Mutating a nanobody against a bacterial DUF433 protein

This site on a bacterial DUF433 domain-containing protein posed a mixed chemical problem. Its largely helical surface placed aromatic rings and leucines beside glutamates and arginines, so a binder had to cover greasy patches without stranding charged groups away from water. All structures here were modeled, and the effects on binding are estimates that no experiment has tested.

Target sequence: MNKTMNDFIVSTPKILGGRPRINNTRVSVCSIAGWYRQGYSPEEISEQYEHLTLAQIYSALAYYHANKLEIERDIHREESEYERLLNEHHTLSKCA

Starting nanobody: EVQLVESGGGLVQAGGSLRLSCVASGIYLAGRAVAWYRQPPGNERDWVATIYYTKTYEADSVKGRFTVSRDNAKNTLYLQMNSLEPEDTATYYCWDHLEKIWGQGTLVTVSS

Predicted complex (target, then binder):
């Protein structure tokens, strides 16, 4: 294969706020790393994204491991915001 | 470019069931928080259910009756609605948190 790692992972300021993503997709490295941190293998992750290849998945994971501090901060931010918002919805619906 | 399109709404008798679909284009729904909201006539939009990765959450008012799910092969979010009641009458919307976009909505009317 004559592709470089730069062929798979890109950052574009106006796409996903500049988050690293799989080239030609709106799938962030953060999203792929999120599956991986939950114990999913690259093969299991590829099943969540029917039209992504294992080469794309492994490239995102390689980027994650090479840039772990950056990507884990993104994951933590997204998880904390979603969990906080979901808990607020759940608490409010119980107050009746 | 990025779109969410809801379908499956309609008129149904109380006690009946419907399955709503939200088909995404331009994004994959996997690996992000995606939600159903509903807007009853003359009221504000209310949260119904959310899926995040494999975890699901439902509002207490629909828990046990509604189930949110996602089909990766079809890039589609579902809302299975059982034991429908007239107060479930609303326009149902799909929402993606990361892109901050809504679908156009699908109307569900539950007759008594």
């Amino acid at each position: 294969m004559n592709k470089t790692m730069n062929d798979f992972i890109v950052s574009t300021p106006k796409i996903l706020g500049g988050r690293p993503r799989i080239n030609n997709t709106r799938v962030s490295v953060c999203s792929i790393a999120g599956w991986y941190r939950q114990g999913y293998s690259p093969e299991e992750i590829s099943e969540q994204y029917e039209h992504l290849t294992l080469a794309q998945i492994y490239s995102a994971l390689a980027y994650y491991h090479a840039n772990k501090l950056e990507i884990e901060r993104d994951i933590h931010r997204e998880e904390s915001e979603y969990e906080r918002l979901l808990n607020e919805h759940h608490t409010l619906s119980k107050c009746a | 470019e990025v779109q969410l399109v809801e379908s499956g709404g309609g008129l149904v008798q109380a006690g009946g069931s419907l399955r709503l679909s939200c088909v995404a284009s331009g994004i994959y729904l996997a690996g992000r928080a995606v939600a159903w909201y509903r807007q009853p006539p003359g009221n504000e939009r209310d949260w119904v259910a959310t899926i995040y990765y494999t975890k699901t959450y439902e509002a207490d008012s629909v828990k046990g009756r509604f189930t949110v799910s996602r089909d990766n092969a079809k890039n589609t979010l579902y809302l299975q609605m059982n034991s429908l009641e007239p107060e479930d009458t609303a326009t149902y919307y799909c929402w993606d948190h990361l892109e901050k976009i809504w679908g156009q909505g699908t109307l569900v009317t539950v007759s008594s």

Numbering is sequential along each chain, not by an antibody scheme. Initially, the binder's CDR1 lay against target Arg26, Val27 and Tyr49, its CDR2 met the helices bearing target Trp35 and Tyr82, and its CDR3 reached target Leu16 and Arg26. At each step, a script made a mutation in the incumbent, the best binder so far, and the result was compared with that incumbent.

1. Ala33Phe, in CDR1, was predicted to strengthen binding and became the incumbent. Alanine had contacted only target Tyr82, whereas phenylalanine also reached Glu81 and Leu85 on that helix. Binder Tyr52 gained a hydrogen bond to target Glu78 and binder His97 met target Glu81, while binder Tyr28 and Gly31 lost hydrogen bonds. A side chain larger than alanine may have helped seat the binder, but with so much rearranging, the ring's own contacts were not necessarily the cause.

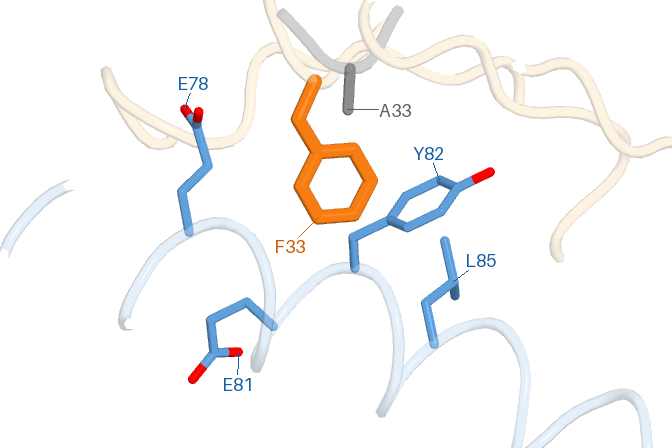
Ala33Phe beside target Glu78, Glu81, Tyr82 and Leu85, with the old side chain gray, the new one orange and target residues blue. These views use one predicted model apiece and draw its polar contacts as dashes; some don't hold up in repeat predictions, and the text doesn't count them.

2. Gly31Gln, also in CDR1, reduced predicted binding and was dropped. Glycine had only grazed target Trp35. Glutamine rested against that ring and hydrogen-bonded to target Ser31 and Tyr49, but the backbone of binder Ala30 lost its own bond to target Tyr49. Fitting a side chain here probably disturbed the loop more than the new contacts repaid.

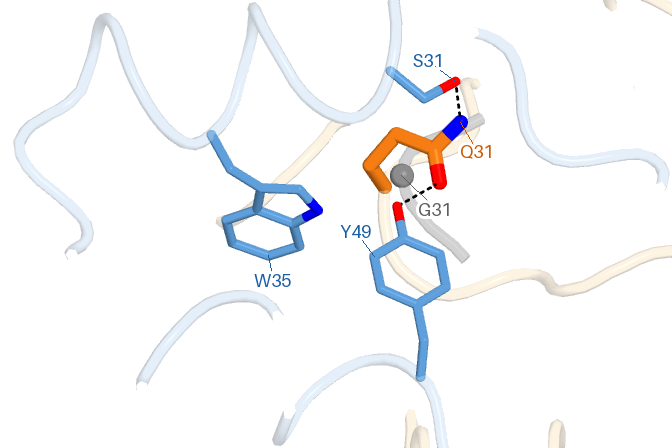
Gly31Gln with target Ser31, Trp35 and Tyr49.

3. With Phe33Tyr, predicted binding was essentially unchanged, so phenylalanine stayed. The ring still lay against target Tyr82 and Leu85, giving up contact with target Glu81 and gaining a hydrogen bond to target His89. A hydroxyl must shed water to make such a bond, which may explain the even trade.

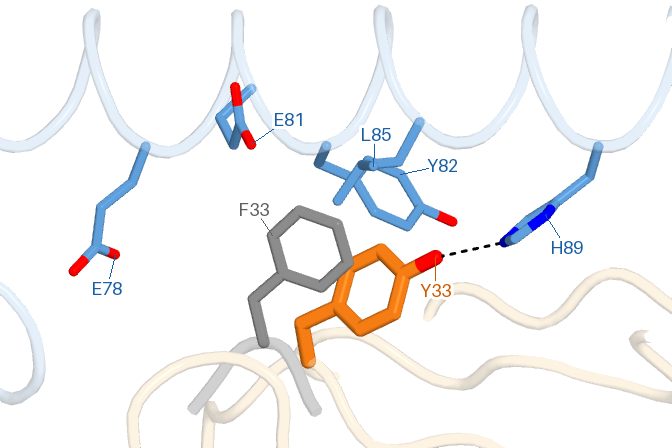
Phe33Tyr near target Glu81, Tyr82, Leu85 and His89.

4. Tyr52Met, in CDR2, was predicted to weaken binding greatly and was discarded. Tyrosine had hydrogen-bonded to target Glu78 and nestled against target Glu78, Glu79 and Tyr82. Methionine merely brushed Glu79, and binder Phe33 lost contact with target Glu81. A flexible chain seemed poorly suited to holding a defined shape against this helix.

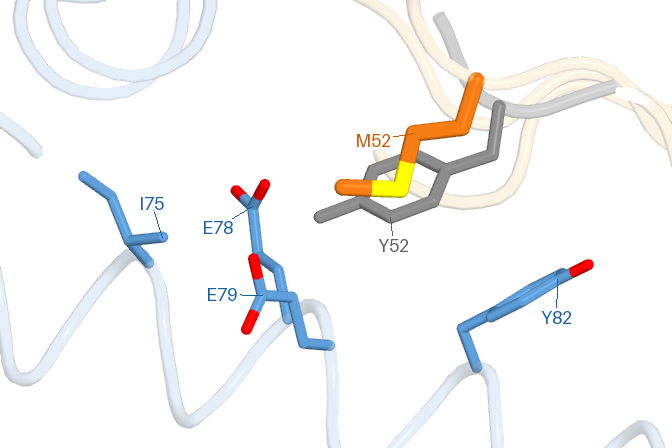
Tyr52Met with target Ile75, Glu78, Glu79 and Tyr82.

5. Tyr53Leu, next along CDR2, sharply reduced predicted binding, and the incumbent stood. Leucine preserved the contacts with target Gly34, Trp35 and Gln38 but could not replace tyrosine's hydrogen bond to the backbone of target Ser31. The bond from binder Tyr52 to target Glu78 also disappeared. Hydrophobic bulk alone was apparently no substitute for a flat ring tipped with a hydroxyl.

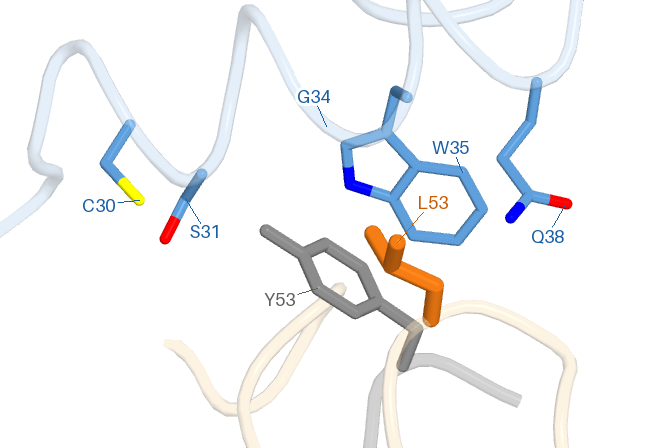
Tyr53Leu beside target Ser31, Gly34, Trp35 and Gln38.

6. Gly31Tyr was predicted to weaken binding severely and was rejected. Glycine had sat at the edge of target Trp35, but the mutant could not be placed reliably on the target, leaving no contacts to interpret. Crowding by the large ring was plausible, given that glutamine had also been unfavorable.

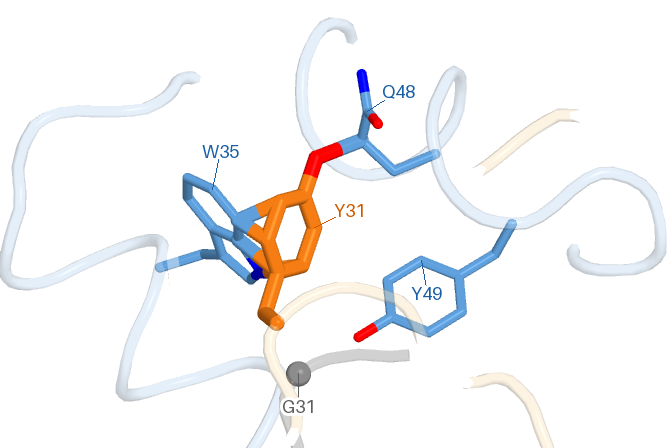
Gly31Tyr with target Trp35, Gln48 and Tyr49.

7. For Tyr52Asn, predicted binding was reduced, and tyrosine was retained. Asparagine still touched target Tyr82 but no longer engaged target Glu78 or Glu79, and binder Phe33 slipped off target Glu81. A small polar amide was probably a poor partner for this partly aromatic surface.

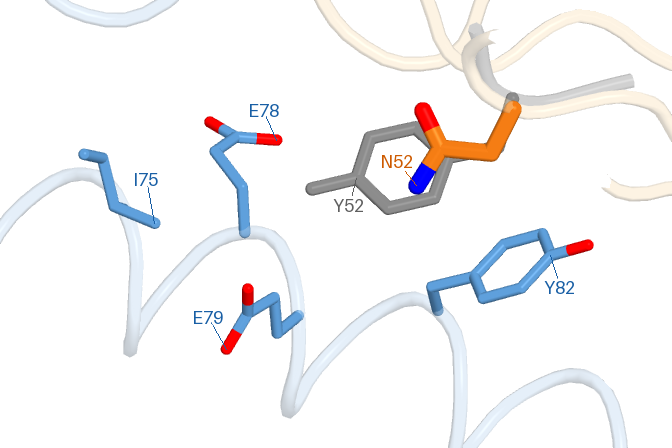
Tyr52Asn near target Glu78, Glu79 and Tyr82.

8. Tyr52Lys lowered predicted binding and was set aside. Lysine replaced the hydrogen bond to target Glu78 with a salt bridge and stayed against target Tyr82, though it lost target Glu79. The charges matched, but the cost of ordering and partly dehydrating a long side chain may have outweighed the attraction.

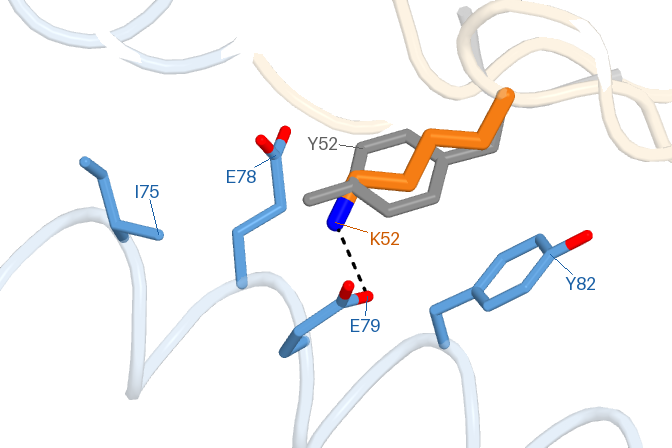
Tyr52Lys beside target Glu78, Glu79 and Tyr82.

9. Tyr52Val left predicted binding about the same, so the incumbent remained. Of tyrosine's partners, valine kept only target Tyr82. Meanwhile, binder Phe33 exchanged target Glu81 for Leu86, binder Thr50 also reached that leucine, and binder Tyr28 met target Leu52. A compact, nonpolar side chain may have allowed compensating packing, which suggested that the bond to target Glu78 was dispensable.

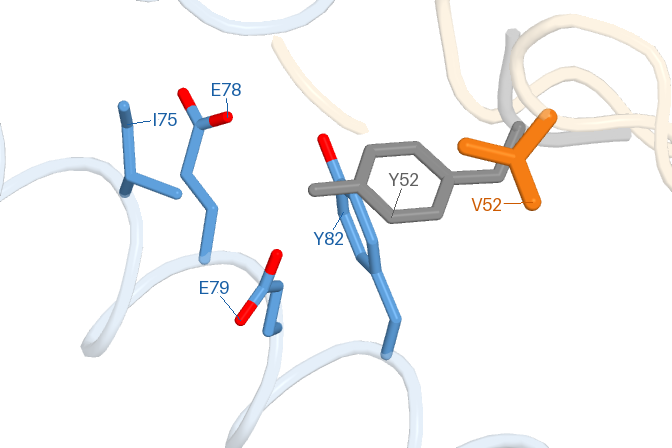
Tyr52Val with target Glu78, Glu79 and Tyr82.

10. Tyr53Ala caused a large drop in predicted binding and was not kept. Alanine scarcely reached target Gln38 and gave up both the packing on target Gly34 and Trp35 and the bond to target Ser31. Binder Tyr52 again lost its bond to target Glu78. A methyl group presumably left most of the ring's space empty.

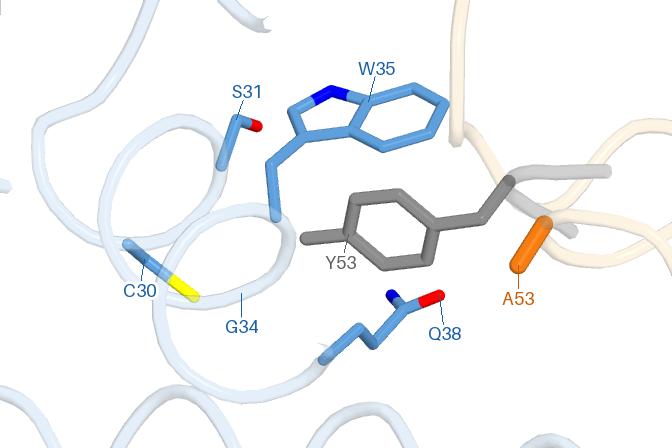
Tyr53Ala near target Ser31, Gly34, Trp35 and Gln38.

11. After Tyr53Asn, predicted binding was much reduced, and the mutation was dropped. Asparagine retained only the contact with target Gln38. Nearby, binder Thr54 came away from target Trp35 and binder Tyr52 lost its hydrogen bond. The amide was probably too short to reach the target Ser31 backbone as tyrosine had.

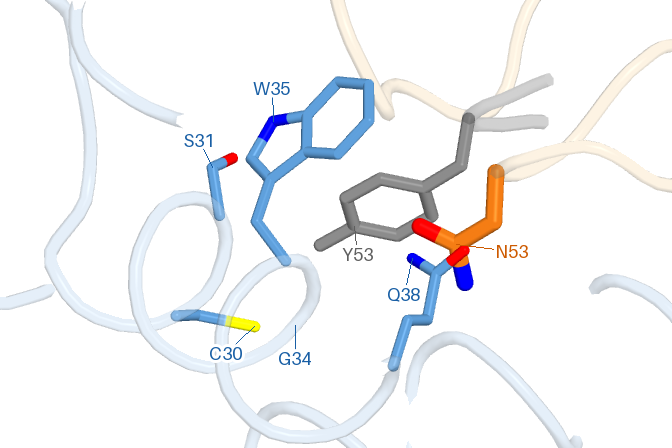
Tyr53Asn with target Ser31, Gly34, Trp35 and Gln38.

12. Ala30Lys, in CDR1, was predicted to weaken binding, so alanine stayed. Lysine lay against target Gln48 and Tyr49 and hydrogen-bonded to the backbone of the former, but alanine's backbone bond to target Tyr49 was gone. As with Gly31Gln, a longer side chain seemed to add contacts at the expense of the loop's existing fit.

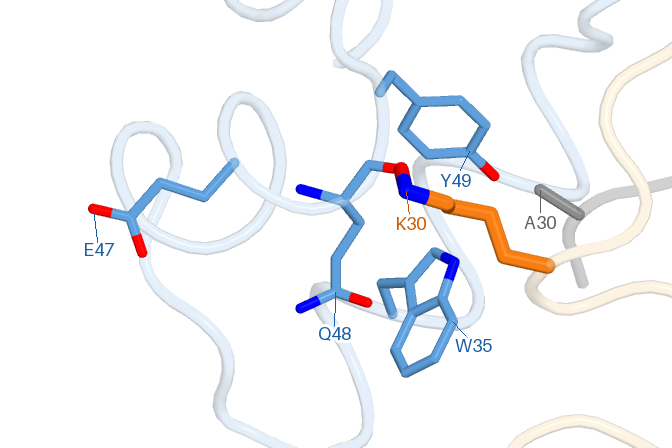
Ala30Lys beside target Trp35, Glu47, Gln48 and Tyr49.

13. Tyr52Gln greatly reduced predicted binding and was discarded. Glutamine kept contact with target Tyr82 but lost target Glu78 and Glu79, with nothing gained elsewhere. Valine had held the same partner without penalty, so the difference may have lain in glutamine's polarity and flexibility, and in the lack of compensating packing.

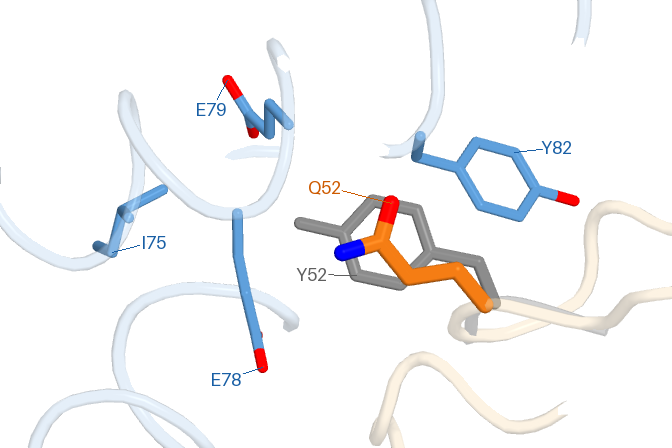
Tyr52Gln near target Glu78, Glu79 and Tyr82.

14. Tyr53Val was predicted to weaken binding by a wide margin, leaving the incumbent in place. No trustworthy arrangement of the complex emerged, so contacts could not explain the result. Chemically, valine lacked both the ring that had lain against target Trp35 and the hydroxyl that had reached target Ser31.

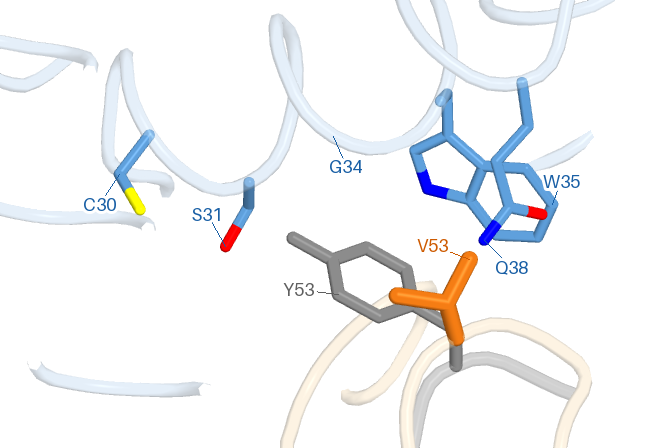
Tyr53Val beside target Ser31, Gly34, Trp35 and Gln38.

15. Phe33Asp made no appreciable difference to predicted binding, and phenylalanine was carried on. Aspartate lost target Glu81 and only skimmed target Tyr82 and Leu85. However, binder His97, Tyr37 and Tyr28 picked up target Leu85, His89 and Leu52, respectively. These gains may have compensated, although the contacts did not really explain why an acid matched phenylalanine where alanine had not.

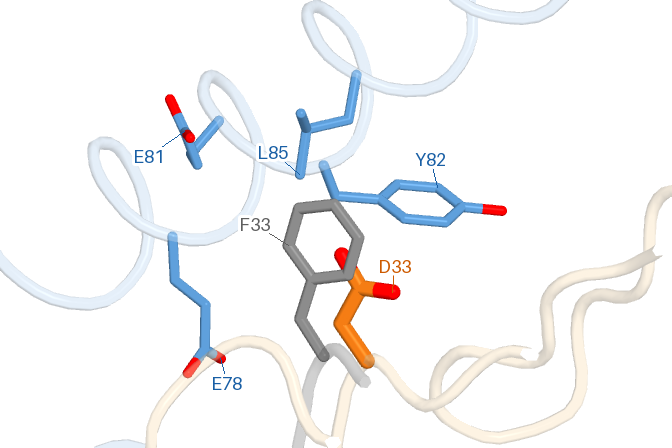
Phe33Asp with target Glu78, Glu81, Tyr82 and Leu85.

16. With Tyr53Ser, predicted binding was reduced, and tyrosine stayed. Serine traded the old contacts for a hydrogen bond to target Gln38, and the binder shifted on the target. Binder Tyr28 gained target His51 and Leu52, binder Phe33 moved from target Glu81 to Leu86, and binder Tyr52 left target Glu78. This repositioning perhaps made the loss milder than with the other replacements here.

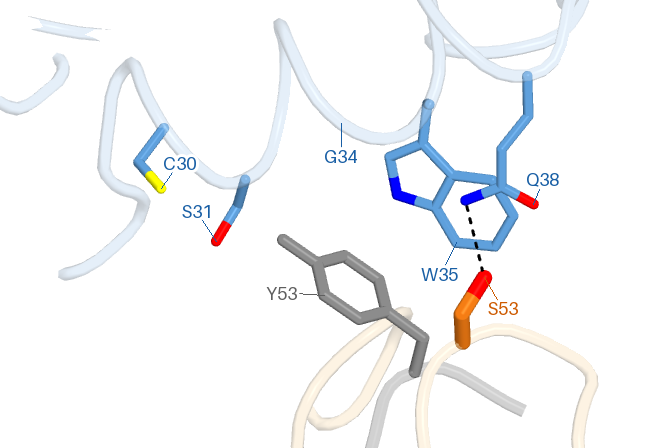
Tyr53Ser near target Ser31, Gly34, Trp35 and Gln38.

17. Leu98Thr, in CDR3, improved predicted binding and became the incumbent. Leucine had pressed against target Arg19, whereas threonine made only glancing contact with target Leu16, Arg19 and Glu78. Binder Glu99 now packed against target Arg26, binder Tyr28 met target Leu52, and the backbone of binder Lys55 hydrogen-bonded to target Tyr82. A smaller, polar residue may have suited these charged surroundings and let the other loops settle.

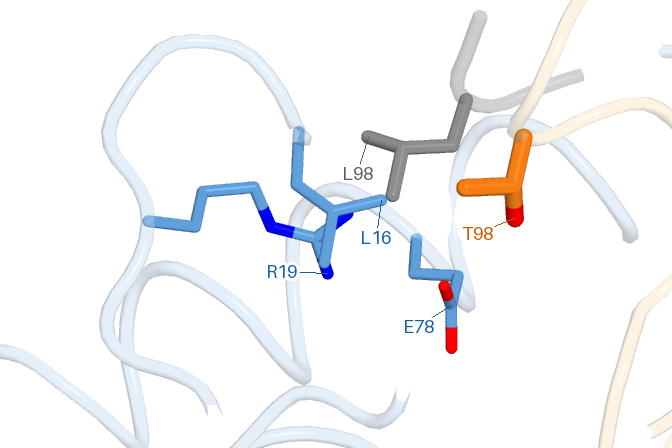
Leu98Thr with target Leu16, Arg19 and Glu78.

The best design overall was Ala33Phe + Leu98Thr. Its predicted binding was greatly improved over the start, and its interface was modeled with confidence.

Final sequence: EVQLVESGGGLVQAGGSLRLSCVASGIYLAGRFVAWYRQPPGNERDWVATIYYTKTYEADSVKGRFTVSRDNAKNTLYLQMNSLEPEDTATYYCWDHTEKIWGQGTLVTVSS

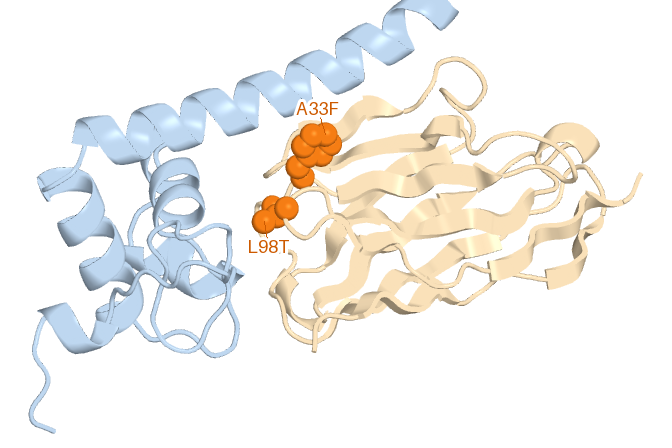
The whole final complex, with the target pale blue, the binder pale orange and binder Phe33 and Thr98 as orange spheres.

The predictions most clearly favored tyrosine at binder position 53, with its ring against target Gly34, Trp35 and Gln38 and its hydroxyl at the target Ser31 backbone. Every replacement tried there fared worse. Against the helix bearing target Tyr82, they favored tyrosine or compact valine at binder position 52, over methionine, lysine or an amide. At binder position 33, phenylalanine beat alanine, but tyrosine and aspartate did about as well as phenylalanine, so a ring was not required.

Elsewhere, the predictions favored small binder residues: Ala30 and Gly31 near target Tyr49 and Trp35, and Thr98 near target Arg19. Binder Tyr28 on target Tyr49, binder Trp47 on target Leu85 and Leu86, and the salt bridge from binder Glu99 to target Arg26 also supported the modeled interface, though none was tested by mutation. The changes to avoid were removing binder Tyr53 and putting long side chains at binder positions 30 and 31, even when they offered new hydrogen bonds.